Biochemist: The target is the type IV secretion system putative lipoprotein virB7, from Pseudomonadota.

Target sequence: MKKYLLTAFFAVFLTACQTLPARGQAEKAQFDQAVSLYQAKNYAQAKQLFEQSTHMKAKRYLGLMYLNGEGVAKDKKQAFAYFKQASEQGDITSQYWLGFCCENGIGTAQNLTQAVGWYKKSAARGDHISQPAIEALKRLNVK

Starting minibinder: SNMSNDEQREYYSDMLDIAKEMKNLAKALLKATSSKDDKEEYKEMIKIFKKLIKILKKKFKEAIRRSNDSDSKEISRLLQ

Modelled complex:
């Protein structure tokens, strides 16, 4: 009796969560399709699907496409913006790329303090995935 | 079935957003009610959803960490 409002709140929470597994499966399928198209060098279609994706790695792929001119003209500012979005979502490889952009003035003014900050975030895990950032910090003599 | 690390990331992110909305609703109802008994129930709801949010934040961070695990080939390419 005394917990009826609490029970109702949990029921609403659970009901609101009901569609989440199906939505997650659809998002993964779309992202995997985009990656397949990218690997086949079908950059126009890959770009279209990456732009629709909420996957954090989709922004990294877009950043790389603008950095390297894959299916689009090279655009350093757009590459930087996409790496920043992916980095803020927790993509460790994008945190390395964002540090690289800050270090080398790619799409942003050169800023070594910001570069070290992003490299440290990327390096924090300390394993193989962190290795590019760890090597960057060593090159910059940061401990 | 088993969700991939990327599916788990989206799942816990969405659950976290819903849990935060439920906590904020309980806070609004606490401010709006004059019932002493209802105030105590809304305070309890806020407490419980705060605990749930803490757990979901942990699971979301773990899912982000695992999602990064799939980048081994890209990392090897960068290290060349």
């Amino acid at each position: 009796m005394k917990k009826y409002l609490l029970t109702a709140f949990f029921a609403v929470f659970l009901t609101a969560c009901q569609t989440l597994p199906a939505r997650g499966q659809a998002e993964k399928a779309q992202f995997d399709q985009a990656v397949s198209l990218y690997q086949a060098k079908n950059y126009a279609q890959a770009k279209q699907l990456f732009e629709q994706s909420t996957h954090m790695k989709a922004k990294r792929y877009l950043g790389l496409m603008y950095l390297n001119g894959e299916g689009v003209a090279k655009d350093k500012k757009q590459a930087f913006a996409y790496f920043k979005q992916a980095s803020e979502q927790g993509d460790i490889t994008s945190q390395y790329w964002l540090g690289f952009c800050c270090e080398n003035g790619i799409g942003t003014a050169q800023n070594l303090t910001q570069a070290v900050g992003w490299y440290k975030k990327s390096a924090a895990r300390g394993d193989h995935i962190s290795q590019p950032a760890i090597e960057a910090l060593k090159r910059l003599n940061v401990k | 079935s088993n969700m991939s690390n990327d599916e788990q990331r989206e799942y816990y992110s969405d659950m976290l957003d819903i849990a935060k909305e439920m906590k904020n609703l309980a806070k609004a109802l606490l401010k709006a009610t004059s019932s002493k008994d209802d105030k105590e129930e809304y305070k309890e709801m806020i407490k419980i959803f705060k605990k749930l949010i803490k757990i979901l934040k942990k699971k979301f961070k773990e899912a982000i960490r695992r999602s990064n695990d799939s980048d081994s080939k890209e990392i090897s390419r960068l290290l060349q």

Every structure and binding outcome here is a computed prediction, not an experimental measurement.

The first round is D14E. In the binder's first helix, D14 rests against target L20 and forms a salt bridge with R23. Would the variant be a stronger or a weaker candidate?

Structural biologist: Weaker, the prediction suggests. The variant has no reliable modelled pose, so its contacts are unknown. Glutamate keeps the charge, so perhaps its extra length fits poorly here.

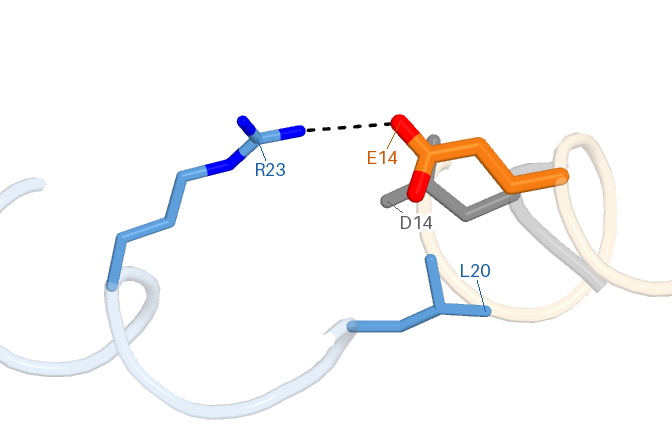
D14E beside target L20 and R23, with the old side chain gray, the new one orange and target residues blue. Each close-up shows one of several predicted models, with close polar atoms joined by dashes; the description keeps to bonds found in a majority of the models.

Biochemist: In the second helix, binder D69 pairs with target R125, close to the target's negatively charged D127. What is the verdict on D69E: tighter, looser or the same?

Structural biologist: Predicted to be looser, with the binder's placement uncertain. A longer side chain might shift the carboxylate away from the arginine or toward the neighbouring acid.

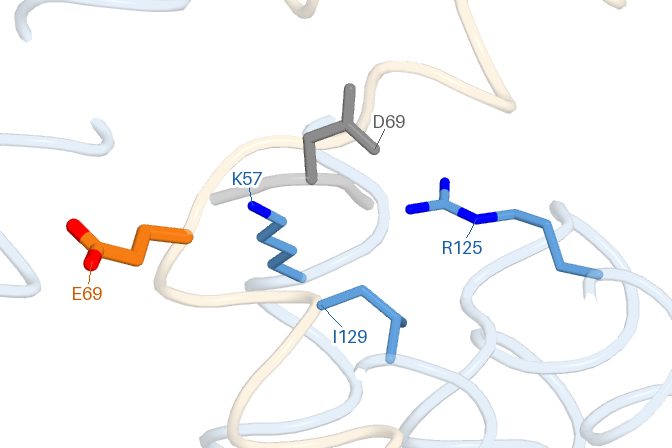
D69E, overlaid on the baseline pose, with target K57, R125 and I129.

Biochemist: Binder S67, also in the second helix, hydrogen-bonds through its backbone to target K57. Is S67Y likely to harm binding?

Structural biologist: Yes, it is expected to. No dependable arrangement emerges, so I can only suspect that a bulky ring is hard to fit where a small serine sits.

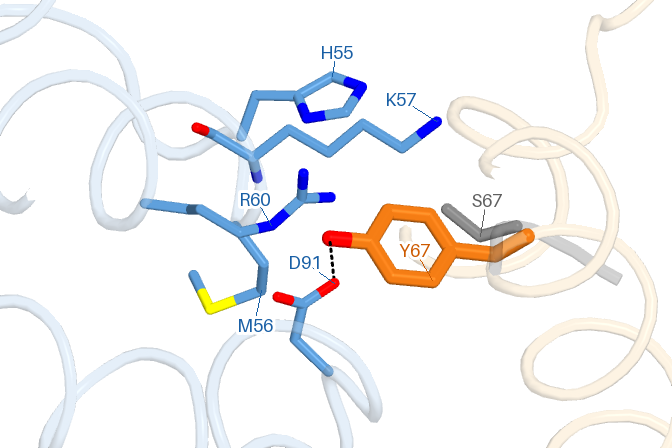
S67Y with target H55, M56, K57, R60 and D91.

Biochemist: Further along, binder D71 forms salt bridges with target K57 and R60 and a hydrogen bond with T93, near the like-charged D91. Would you keep D71W or drop it?

Structural biologist: Drop it; predicted binding suffers badly. The pose is unresolved, but tryptophan cannot form those salt bridges. Putting a large neutral ring in a charged site probably explains the loss.

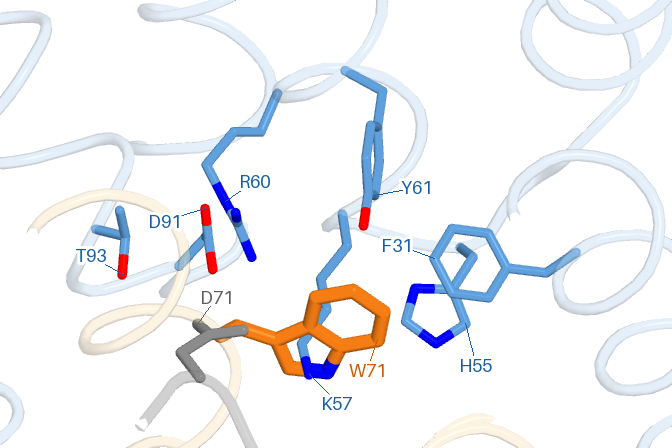
D71W, overlaid on the baseline pose, with target K57, R60, D91 and T93.

Biochemist: On the same helix, binder N68 hydrogen-bonds to the backbone of target G90 and I92 and leans on I92. Does N68D make a stronger or a weaker candidate?

Structural biologist: A weaker one in the prediction, without a trustworthy pose. Aspartate has nearly the same shape but lacks the amide's hydrogen-bond donor, which the target backbone may need. The starting design remains the baseline.

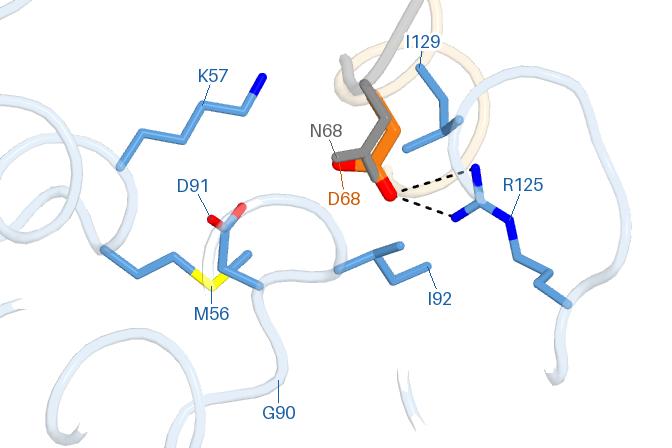
N68D with target G90, D91 and I92.

Biochemist: Back in the first helix, binder E10 hydrogen-bonds to target T54. Your verdict on E10F?

Structural biologist: Tighter, as modelled. The phenylalanine lies against target G24, E27, T54 and H55, while binder I75 loses touch with target H128. The ring plausibly buries more surface, and removing an acid near target E27 may also help. E10F joins the baseline.

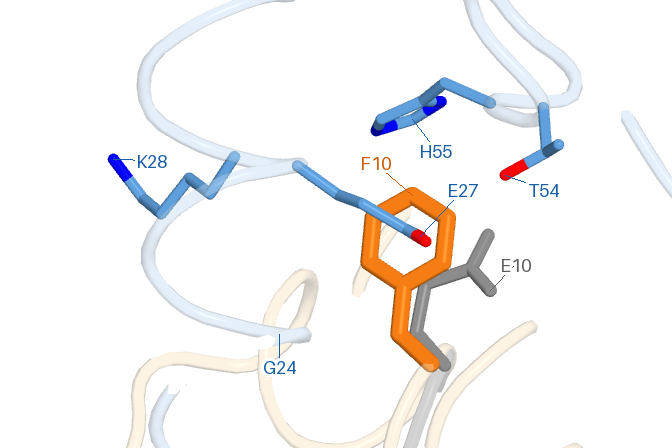
E10F with target G24, E27, K28, T54 and H55.

Biochemist: Binder M22, in the first helix, nestles against target F9, V12 and F13. Is M22N likely to be harmful?

Structural biologist: Yes, harm is predicted. Asparagine retains only target F9. Binder S72, I75 and S76 rearrange their contacts around target H128, but the likelier cause is a short polar group failing to cover a hydrophobic patch.

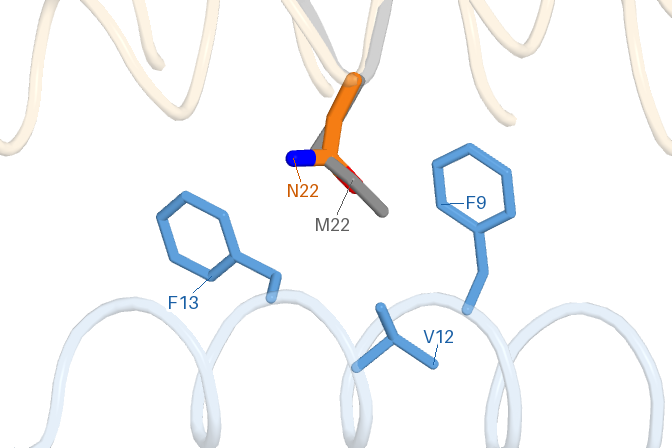
M22N with target F9, V12 and F13.

Biochemist: Binder D69 still has its salt bridge to target R125. Would you keep or drop D69H?

Structural biologist: Drop it; computed binding weakens. Histidine touches and hydrogen-bonds to target R125, but the salt bridge is gone, and contacts with target H128 shift. Taken with D69E, this suggests that both aspartate's charge and its short reach matter.

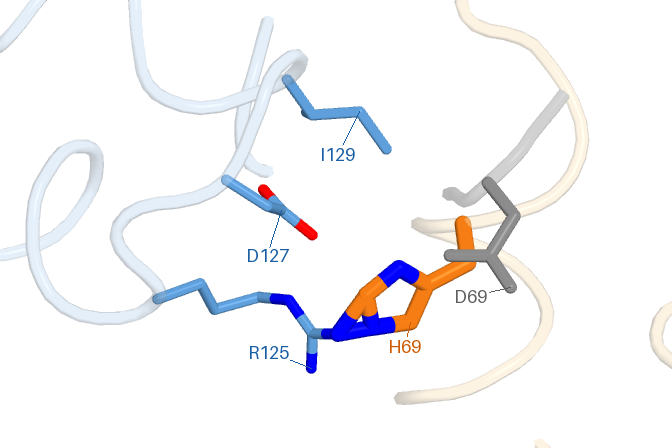
D69H with target R125, D127 and I129.

Biochemist: Binder A19, in the first helix, only grazes target F13. Would A19I be stronger or weaker?

Structural biologist: Weaker, by the prediction. Isoleucine does reach target F13, but binder I18, A26 and F49 lose their contacts with target C17, F9 and F13, respectively. The added bulk seems to disturb the surrounding packing.

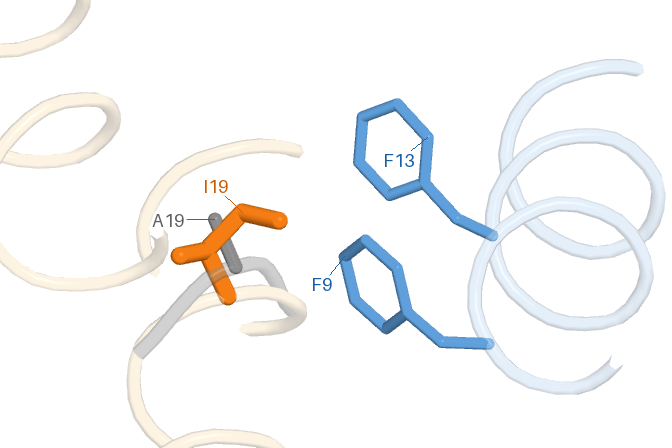
A19I with target F9 and F13.

Biochemist: Earlier in that helix, binder R9 lies against target M56. Is binding tighter, looser or the same with R9Y?

Structural biologist: Predicted to be much tighter. Tyrosine sits against target H55 and M56 and hydrogen-bonds to the M56 backbone. Among other shifts, binder S67 gains a hydrogen bond to target K57, while binder D71 loses one to target T93. A ring with a polar tip appears to suit this mix of side-chain surface and accessible backbone. R9Y is carried forward with E10F.

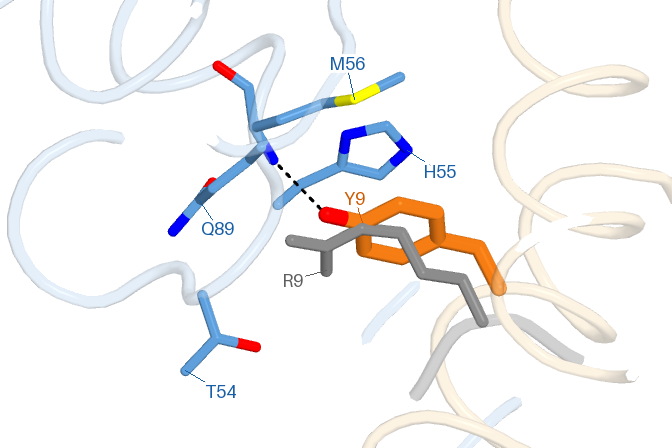
R9Y with target T54, H55, M56 and Q89.

Biochemist: Y9V then replaces that tyrosine, with its contacts to target H55 and M56. Is that likely to hurt?

Structural biologist: Yes, modelled binding declines. Valine makes no lasting contact with the target. It is probably too short to span a gap that arginine and tyrosine both cross, and it has no hydroxyl. Tyrosine stays.

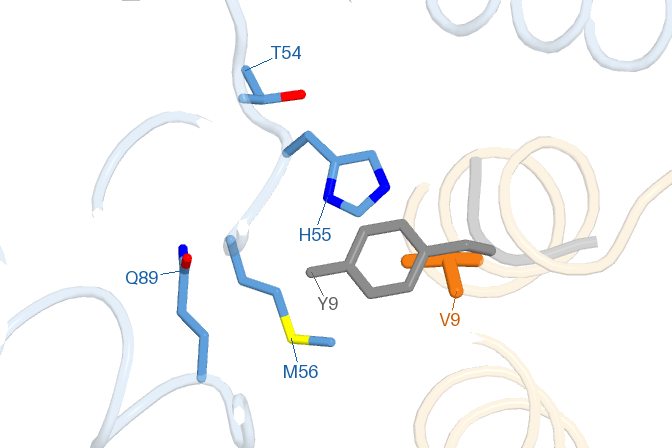
Y9V with target T54, H55, M56 and Q89.

Biochemist: Binder L25, in the first helix, touches target F9. Keep L25F or drop it?

Structural biologist: Either way; predicted binding hardly shifts. Phenylalanine meets the same target residue, so the ring apparently adds little beyond the hydrophobic surface leucine supplies. The baseline retains leucine.

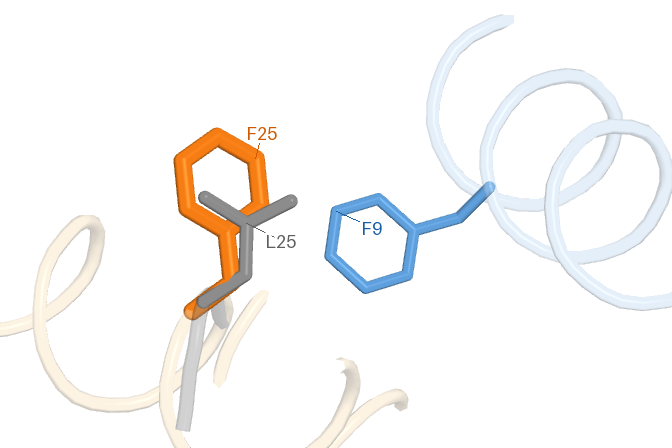
L25F with target F9.

Biochemist: Near the end of the second helix, binder L78 rests on target W97 and P132. Is L78P a stronger or a weaker candidate?

Structural biologist: Neither; the predictions look about equivalent. Proline only brushes target W97, and binder R65, I75 and S76 lose contacts, while binder E44 gains a salt bridge to target K3 and contact with target L6. These changes may offset each other, or proline may do little damage so near the chain's end. It is not carried forward.

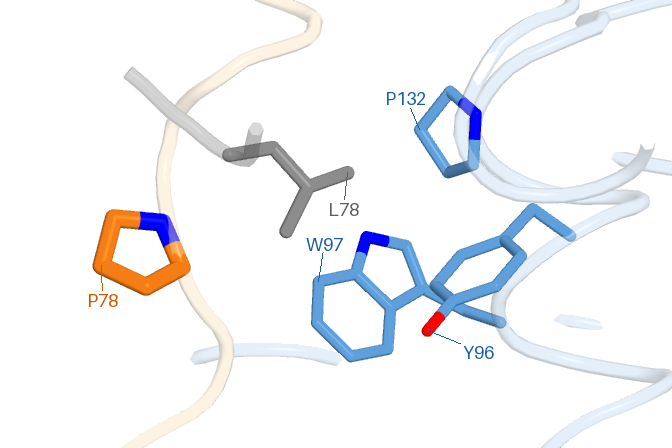
L78P with target Y96, W97 and P132.

Biochemist: Binder M45, in the second helix, contacts target L5, L6 and F9. Your verdict on M45I?

Structural biologist: Tighter, as computed. Isoleucine keeps the same partners. Nearby, binder E41 gains a hydrogen bond to the target's Y4 backbone, binder Y42 reaches target F9, and binder E44 forms a salt bridge with target K3. The less flexible, branched side chain may seat this stretch better. M45I enters the baseline.

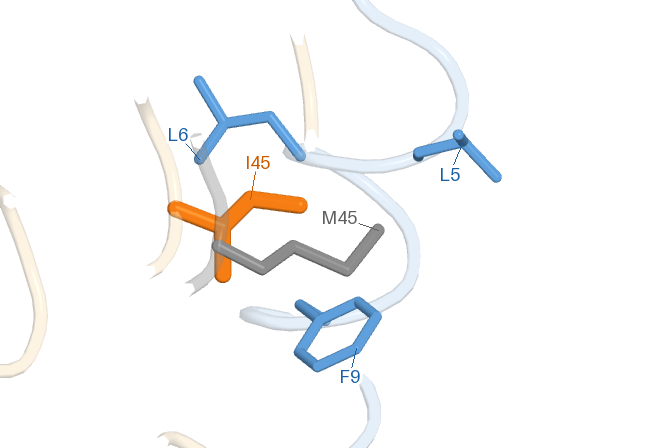
M45I with target L5, L6 and F9.

Biochemist: Further along, binder I64 sits against target M56 and G90. Is I64L likely to be harmful?

Structural biologist: Yes, weaker binding is expected, although leucine touches the same residues. Binder N68 trades its hydrogen bond to the target's G90 backbone for one to D91, and other contacts come and go around target T93 and W97. Branching may matter, but the contacts offer no clear explanation.

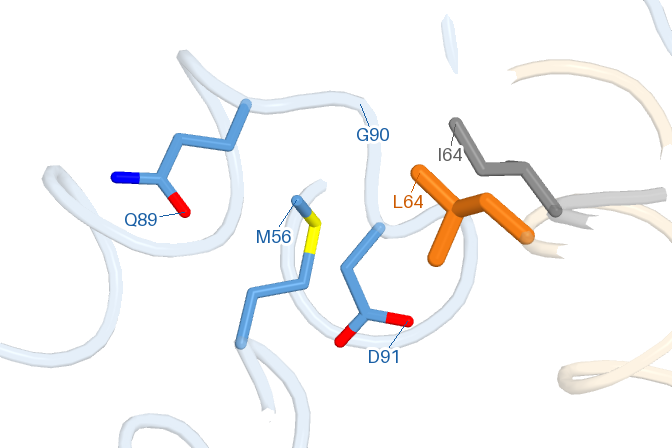
I64L with target M56, Q89, G90 and D91.

Biochemist: Binder D14 still touches target L20 and pairs with R23, and it now lies near the target's acidic E27. Would you keep or drop D14G?

Structural biologist: Either would do; modelled binding is about level, and aspartate stays. Glycine loses the salt bridge and scarcely reaches target L20, but relief from repulsion by E27 may compensate. The bridge looks dispensable in this baseline, which fits the idea that D14E suffers from its extra length.

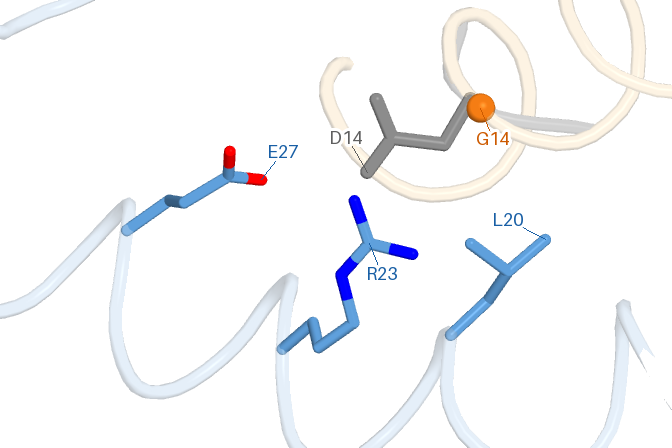
D14G with target L20, R23 and E27.

Biochemist: Returning to binder M22, against target F9, V12 and F13, would M22I be stronger or weaker?

Structural biologist: Neither, according to the prediction. Isoleucine holds all those contacts, and new ones from binder D6 and S67 to target H55 bring no evident benefit. Set beside M22N, this suggests that hydrophobic coverage matters more than exact shape. Methionine remains.

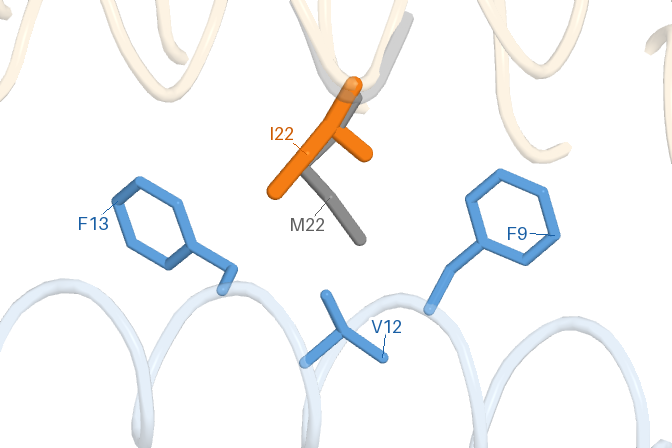
M22I with target F9, V12 and F13.

Biochemist: At the start of the first helix, binder D6 touches target K28 and hydrogen-bonds to H55, near the like-charged D32. Is D6P tighter, looser or the same?

Structural biologist: Looser, in the model. Proline has no stable target contact. Binder S4 also lets go of target K28, and binder S67 loses a hydrogen bond to target K57. Those losses presumably outweigh any relief from charge repulsion.

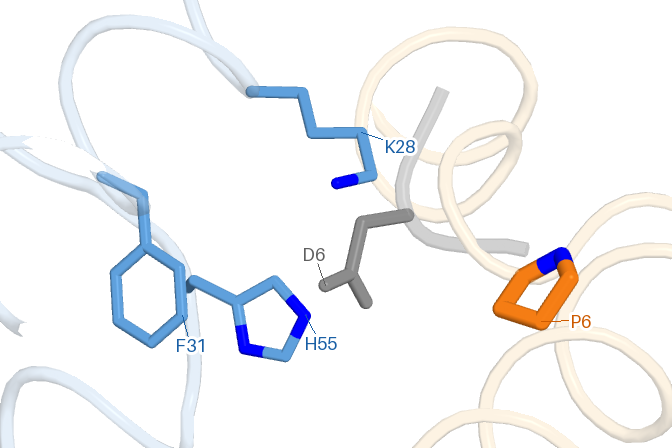
D6P with target K28, F31 and H55.

Biochemist: Which design comes out best overall?

Structural biologist: The one carrying R9Y, E10F and M45I. It is predicted to bind far better than the start, and its interface is modelled with confidence.

Its sequence is: SNMSNDEQYFYYSDMLDIAKEMKNLAKALLKATSSKDDKEEYKEIIKIFKKLIKILKKKFKEAIRRSNDSDSKEISRLLQ

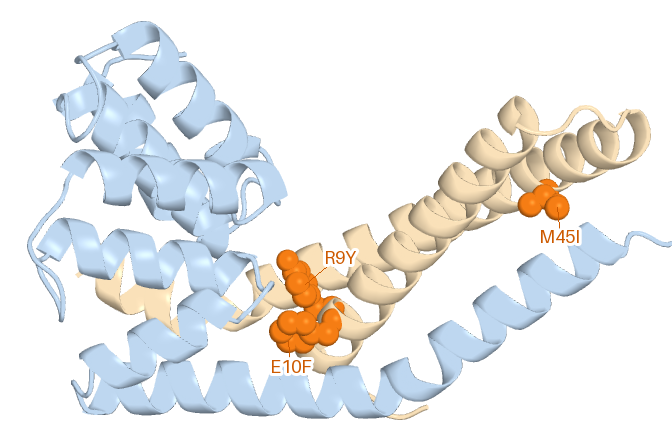
The final complex, with the target pale blue, the binder pale orange and the side chains from R9Y, E10F and M45I as orange spheres.

Biochemist: So what does this target want from a binder?

Structural biologist: The predictions favor aromatic side chains near target H55: tyrosine at binder position 9, reaching the target's M56 backbone, and phenylalanine at 10, which ends up against target E27, K28, F31 and H55.

Along the target's hydrophobic helix from L5 to L20, they favor well-fitted nonpolar residues. That means isoleucine at binder position 45, methionine or isoleucine at 22, leucine or phenylalanine at 25, and a small alanine at 19. Binder M15, I18 and F49 also line this surface, though no round tests them.

Late in the second helix, they favor isoleucine at 64 and then short polar side chains: serine at 67, asparagine at 68 for the target backbone, aspartate at 69 for target R125, and aspartate at 71 for target K57 and R60. Binder positions 14 and 78 seem able to give up contacts at little cost.

The predictions argue against proline at binder position 6, a short side chain like valine at 9, a longer acid at 14 or 69, histidine at 69, a small polar residue at 22 and an acid at 68. They also disfavor added bulk at 19 or 67 and, most strongly, a large neutral ring in place of the charge at 71.